Designing a minibinder against TolB

The target is Protein TolB from Cyanophyceae, possibly a single domain of it.

Target sequence: MVYSPDGRYLASGSGDKTIKIWEVATGKQLRTLTGHSNWVRSVVYSPDGRYLASGSGDKTIKIWEVATGKQLRTLTGHSNWVRSVAYSPDGRYLASGSGDKTIKIWEVATGKQLHTLTGHSNWVTSVAYSPDGRYLASGSDDNTSKIWRVGR

Starting binder sequence: MRRISSVHLEIRRLGPNRIRIAFRPVDDPDGPPLLSMTITRSSPPTLDELFAIYEAGLAELRRRQ

Folding the sequences together gives this model.
Amino acid sequence: MVYSPDGRYLASGSGDKTIKIWEVATGKQLRTLTGHSNWVRSVVYSPDGRYLASGSGDKTIKIWEVATGKQLRTLTGHSNWVRSVAYSPDGRYLASGSGDKTIKIWEVATGKQLHTLTGHSNWVTSVAYSPDGRYLASGSDDNTSKIWRVGR
Amino acid sequence: MRRISSVHLEIRRLGPNRIRIAFRPVDDPDGPPLLSMTITRSSPPTLDELFAIYEAGLAELRRRQ
């Protein structure tokens, strides 16, 4: 479950394969986002709050427009569950960690896979950008954390 | 994002107070690390500390080139 950047909304991914968006002030469910064919394991808002990215056991990442609920892109390339997604601070990039032991970096505007970061020997369960966007941190079931330089 | 560093930092716990820190080539993850140290700590490093350690290690590797 994750707050929108302005704190007005919550998004949650579920084993029922959907994402639900809630208004914080009222507790009202505003949208249900459908399209994933397996558990939704990670959701994250874009820094401007306009988009949501979701990672799923269906091995895909989907990008959604929050205001409309419209699915904008499906990012394919991982060969196992996508366990964690993160936006870069400028919103231009997504990082994804997967049971395929890799991290992938994607360009949001095009959906293009830019890089695959290898080195973990088990599931990559978490990814996070540094606040300045220069570094990515990853955690894995291989009992390590790793720091990668991803920006200048 | 035009460039990915060719080196990543690995942090592995060896025991309750012992952590190995290793700088590994991205393109040779099973090979020997470029820099490695074992340190004694009572608590895990924070993310800010890990970012600082990474920056310092990259600077050291650049000095050796």

All structures and binding outcomes described here were computed, not measured.

As a variant of the starting design, E10H/I11Q/P29Y was predicted to be a weaker binder. The binder's Glu10 had formed a salt bridge with target Lys146, Ile11 had paired backbones with target Ser145, and Pro29 had rested on target Gly119. The variant could not be placed reliably, and no single change could be blamed.

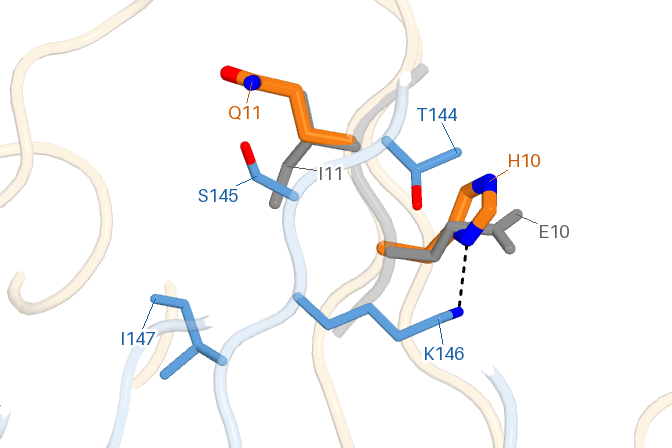
I11Q and E10H by target Thr144, Ser145, Lys146 and Ile147, with old side chains gray, new ones orange and target residues blue. The close-ups each come from a single predicted structure, whose polar contacts are dashed; some don't hold up in repeat predictions, and the text doesn't count them.

With R3F/P25R installed, the binder was predicted to be far superior, and it became the best design so far. Binder Arg3 had sat near the similarly charged target Arg152, whereas Phe3 lay against target Val150 and Gly151. Trading repulsion for nonpolar contact probably helped, although P25R, with no lasting target contact, may have contributed.

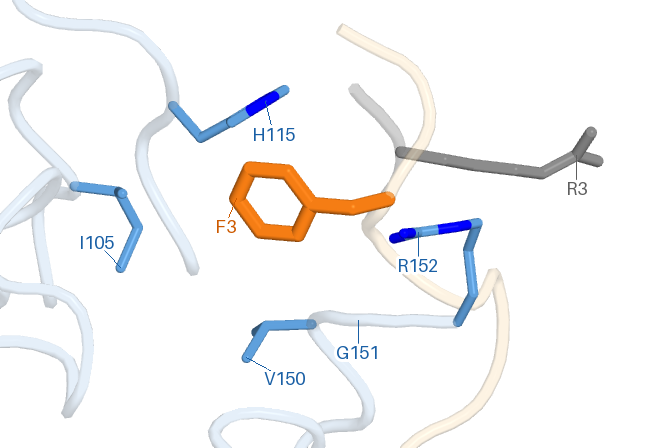
R3F beside target Val150, Gly151 and Arg152.

For F3S/F51M, the modelled interface bound worse. Binder Ser3 only grazed the target, and Met51 in the helix kept target Tyr135 but lost Ser130 and Ile147. Removing either ring could explain the decline.

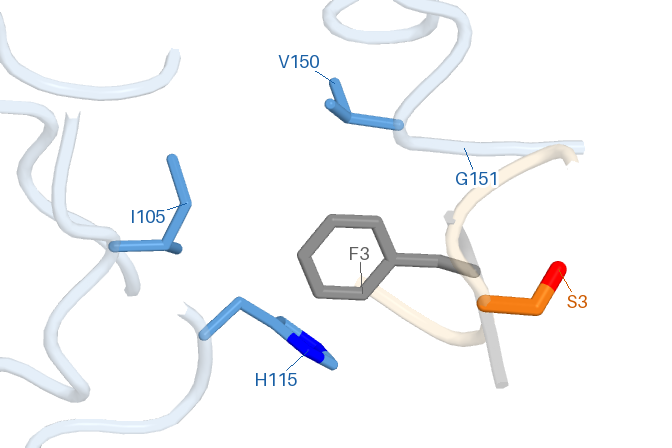
F3S beside target Val150 and Gly151.

R2P/F51Y was a stronger predicted binder, and both changes were carried forward. Binder Arg2 had made no stable contact, but Pro2 settled against target Tyr93, Leu114 and His115, plausibly anchoring the loop with its compact ring. Binder Tyr51 kept the same neighbours as phenylalanine, and its share of the gain was unclear.

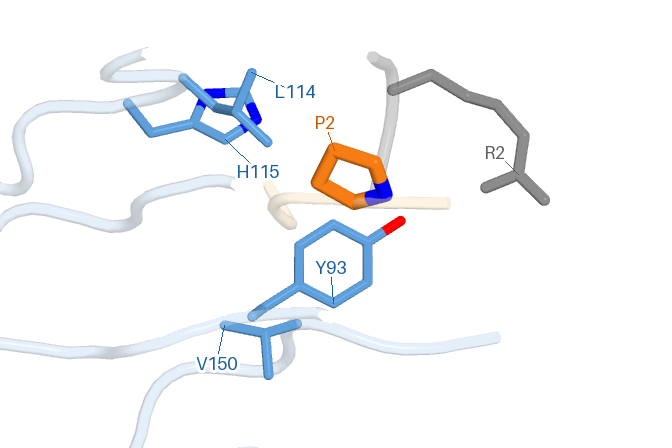
R2P by target Tyr93, Leu114 and His115, with the old binder laid onto the new pose.

With F3M/L9Y, the binder was predicted to be far inferior, and no dependable binding arrangement emerged. Binder Phe3 had covered target Arg149 through Arg152, while Leu9, in the first strand, had leaned on target Ile147 and hydrogen-bonded to its backbone. A bulky tyrosine may have disrupted that strand pairing.

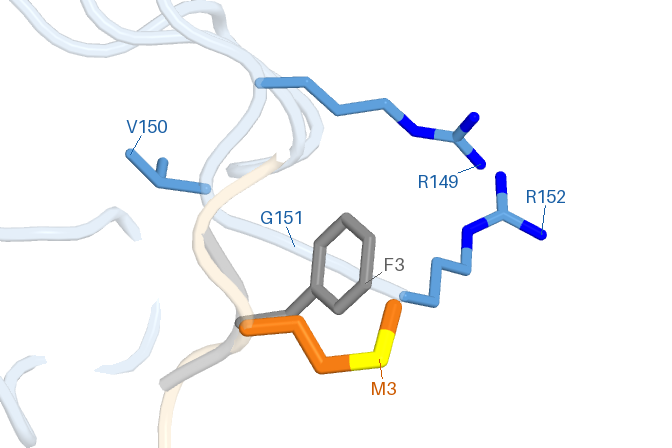
F3M beside target Arg149 through Arg152.

The H8Y/Y51W interface bound far worse in the model. Binder Tyr8 stayed against target Lys146 and Trp148 but lost histidine's hydrogen bond to the lysine. Binder Trp51 reached target Ala137, while Arg12 lost its bond to target Asp142, and Tyr54 let go of target Trp148 and the Arg149 backbone. The larger rings may have shifted the fit.

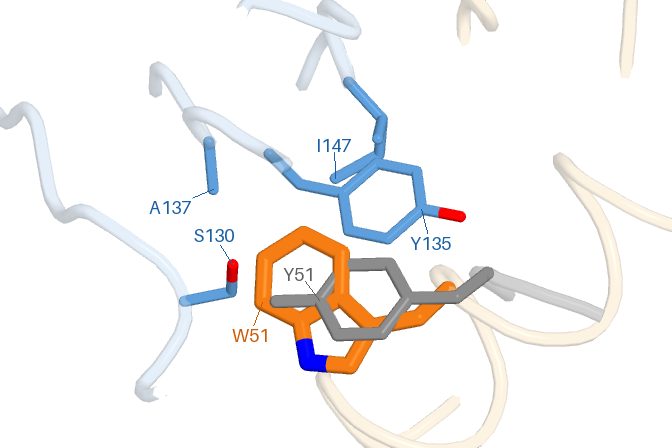
Y51W among target Ser130, Tyr135, Ala137 and Ile147.

R24W/Y51F was computed to be a weaker binder than the best design so far. Replacing binder Arg24, in the second strand, removed a like charge near target Lys146, but tryptophan found no steady partner. Binder Phe51 kept the existing contacts, while His8 and Tyr54 lost hydrogen bonds to the target. Any relief of repulsion was apparently outweighed.

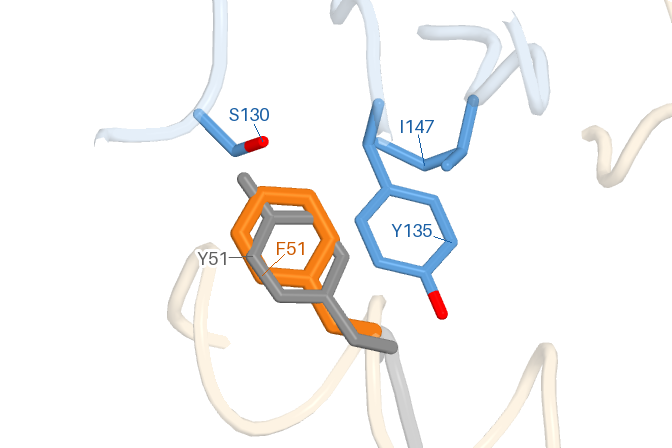
Y51F among target Ser130, Tyr135 and Ile147.

With L9H alone, the predicted binder was far inferior. Binder Leu9 had sat against target Ile147, and with histidine there the complex could not be modelled with confidence. A flat, polar ring seems a poor match for this aliphatic contact.

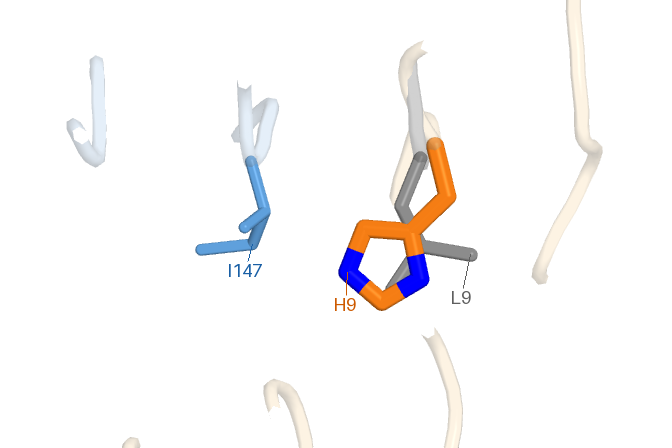
L9H beside target Ile147.

For F3H/Y51F, the interface was predicted to bind about the same, and neither change was kept. Binder His3 exchanged phenylalanine's broad contact for a backbone hydrogen bond with target Val150, which perhaps compensated. Binder Phe51 touched the same residues as tyrosine, suggesting that the hydroxyl was not essential.

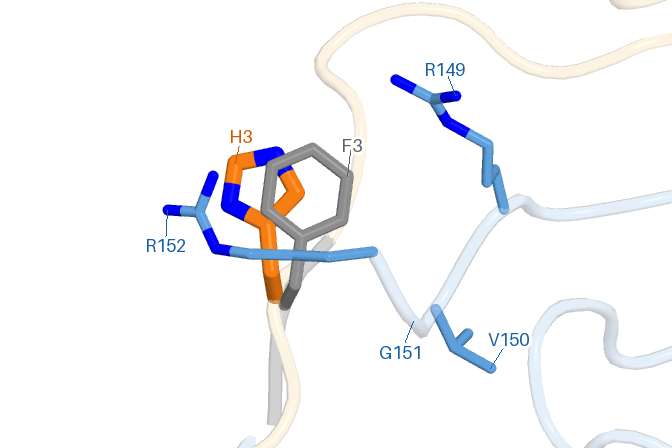
F3H beside target Arg149 through Arg152.

R13L/Y54V was a weaker binder in the prediction. Binder position 13 only brushed target Asn143 either way. In the helix, Val54 still met target Tyr135 and Ile147 but no longer reached Trp148 or Arg149, and binder Phe3 also lost that arginine. Valine's shorter reach was the likelier cause.

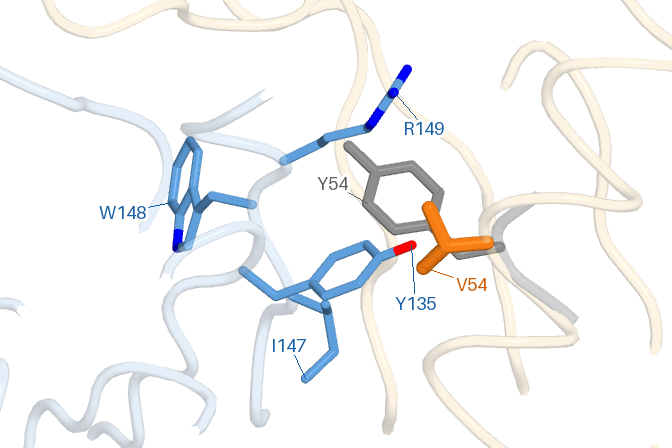
Y54V among target Tyr135, Ile147, Trp148 and Arg149.

Installing H8F gave a superior predicted binder, which became the best design so far. Binder Phe8 gave up the hydrogen bond to target Lys146 but still lay against it and Trp148, and binder Pro29 regained target Gly119. A nonpolar ring probably suits the lysine's carbon chain and the neighbouring indole. Binder Tyr54 again lost target Trp148 and its bond to the Arg149 backbone, so those losses alone hardly explain the earlier setbacks.

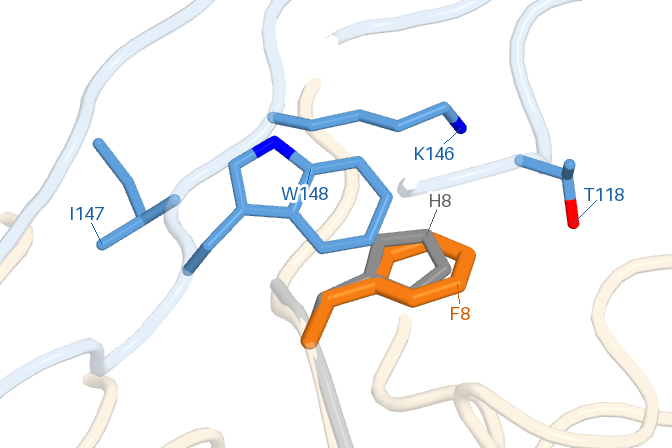
H8F beside target Thr118, Lys146, Ile147 and Trp148.

For I11N/M37I/L47N, the computed interface bound better, and all three changes were kept. Binder Asn11 preserved the backbone pairing with target Ser145 and replaced isoleucine's nonpolar contact with a hydrogen bond, a natural match for serine. Binder Arg13 gained a backbone bond with target Asn143, extending the pairing. Before and after, binder position 37 had no persistent target contact and position 47 only skimmed target Ala137 and Ile147, though either change could have helped indirectly.

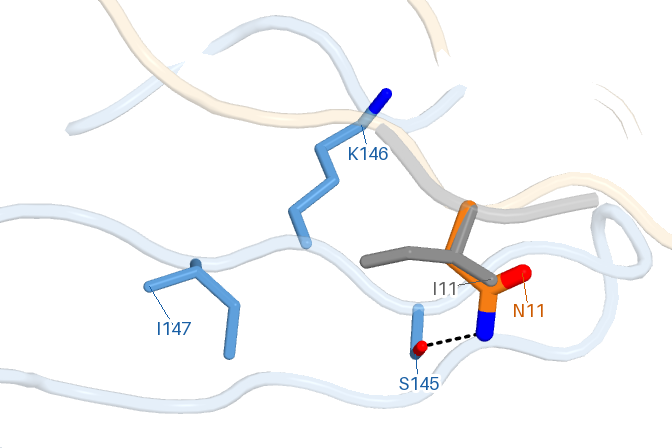
I11N beside target Ser145, Lys146 and Ile147.

Against this design, I4W/E55T was expected to be a weaker binder. Binder Trp4 kept target His115 and Val150 but exchanged Leu117 for Ile105. Binder Thr55 still hydrogen-bonded to target Tyr135, yet lost glutamate's packing there and its salt bridge to target Arg149. Binder Pro2 also lost a backbone bond to target His115. Both loop crowding and the missing charge were plausible causes.

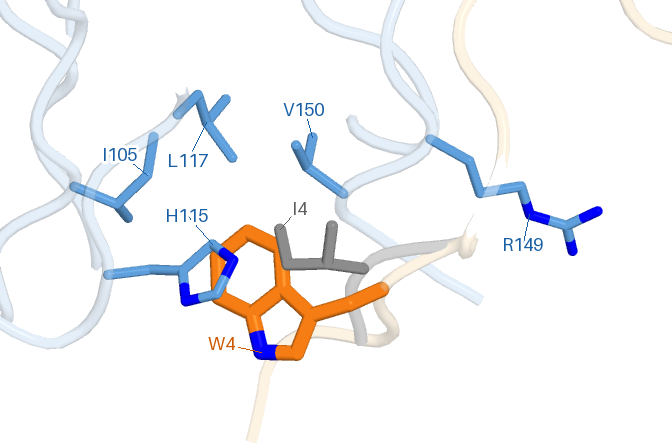
I4W among target Ile105, His115, Leu117 and Val150.

With F3S/N47R/E55A, the modelled binder was inferior. Binder Arg47 reached target Ala137, but Ser3 hardly met target Arg149 through Gly151, and Ala55 could form neither the hydrogen bond to target Tyr135 nor the salt bridge to Arg149. Those losses probably outweighed the gains.

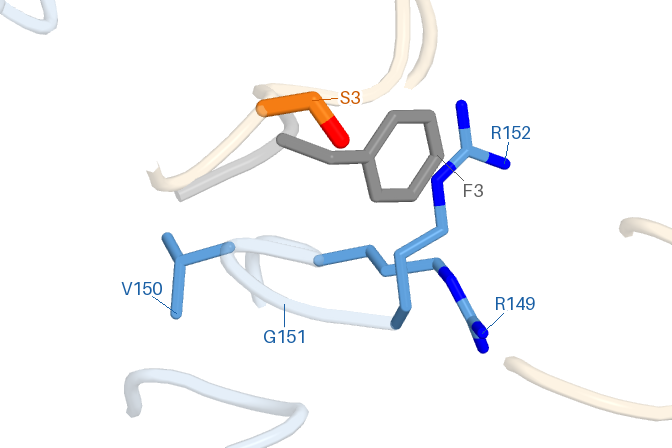
F3S beside target Arg149 through Arg152.

The L9F/E10N interface was predicted to bind far worse, with no trustworthy placement of the binder. The changes put a ring where binder Leu9 had met target Ile147 and removed the charge that had paired with target Lys146. Either could have unsettled the strand.

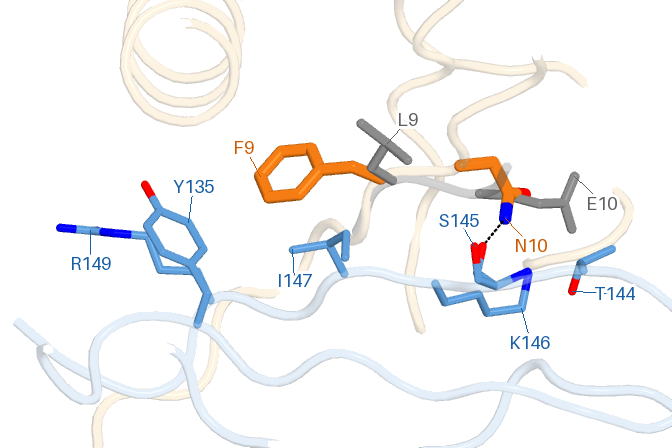
L9F and E10N near target Thr144 through Ile147.

Y54E was a far weaker binder by prediction. Binder Glu54 still touched target Tyr135 and Ile147 but lost Arg149, despite their opposite charges, and binder Arg13 lost its bond to target Asn143. Placing a carboxylate against largely nonpolar side chains was probably costly, on top of losing the ring.

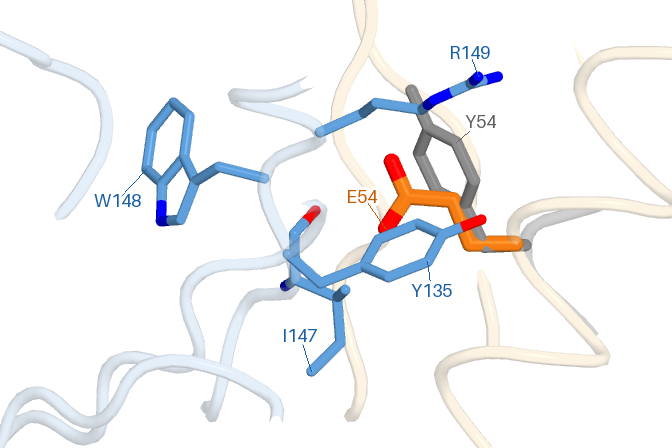
Y54E among target Tyr135, Ile147, Trp148 and Arg149.

With P2I/F3Y/L9W, the binder was computed to be far inferior, and its position on the target was uncertain. The changes replaced binder Pro2 at target Tyr93 and Leu114, Phe3 at target Arg149 through Gly151, and Leu9 at target Ile147. Earlier rings at position 9 made tryptophan the main suspect.

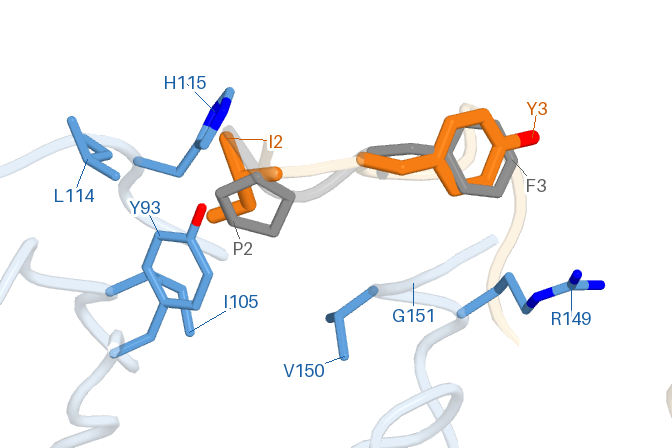
P2I and F3Y near target Tyr93, Leu114, His115 and Arg149 through Gly151.

For L9F alone, the predicted interface bound far worse, again without a reliable arrangement. Binder Glu10 was intact this time, so replacing leucine beside target Ile147 was enough. Since phenylalanine is also hydrophobic, size or shape was the likely problem.

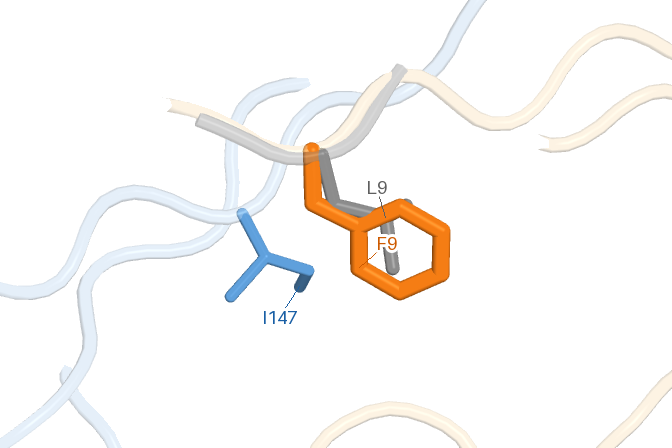
L9F beside target Ile147.

The best design overall carried R2P/R3F/H8F/I11N/P25R/M37I/L47N/F51Y. It was predicted to bind far better than the start, with a confidently modelled interface.

Final binder sequence: MPFISSVFLENRRLGPNRIRIAFRRVDDPDGPPLLSITITRSSPPTNDELYAIYEAGLAELRRRQ

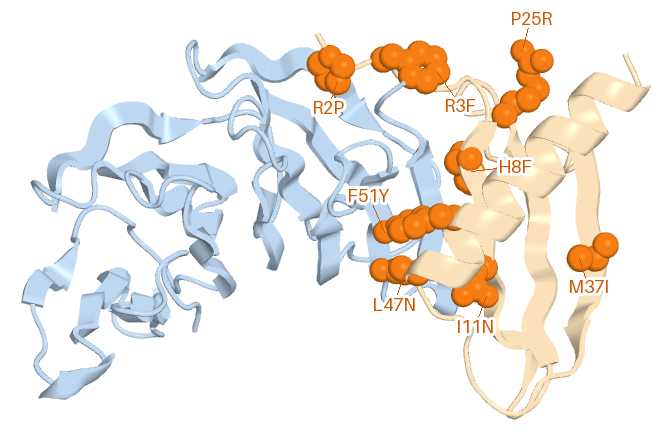
The final complex, with the target pale blue, the binder pale orange and side chains that differ from the start as orange spheres.

The predictions favor a binder strand paired with target Asn143 through Ile147. On the binder, that means a nonpolar ring at position 8 against target Lys146 and Trp148, and leucine at 9 against target Ile147. Glutamate at 10 and asparagine at 11 supply polar partners for target Lys146 and Ser145, though neither was tested alone.

In the binder's opening loop, the favored designs have proline at 2, phenylalanine at 3 and isoleucine at 4, covering the target around His115 and Val150. Histidine may also serve at 3. In the helix, they have tyrosine or phenylalanine at 51 and tyrosine at 54 against target Tyr135 and Ile147, with glutamate at 55 pairing with target Arg149.

The clearest things to avoid in the binder, by these predictions, are a ring at position 9 and a negative charge at 54. Evidence from combined changes also argues against arginine or serine at 3, tryptophan at 4 or 51, a short side chain at 54, and removing the charge at 55.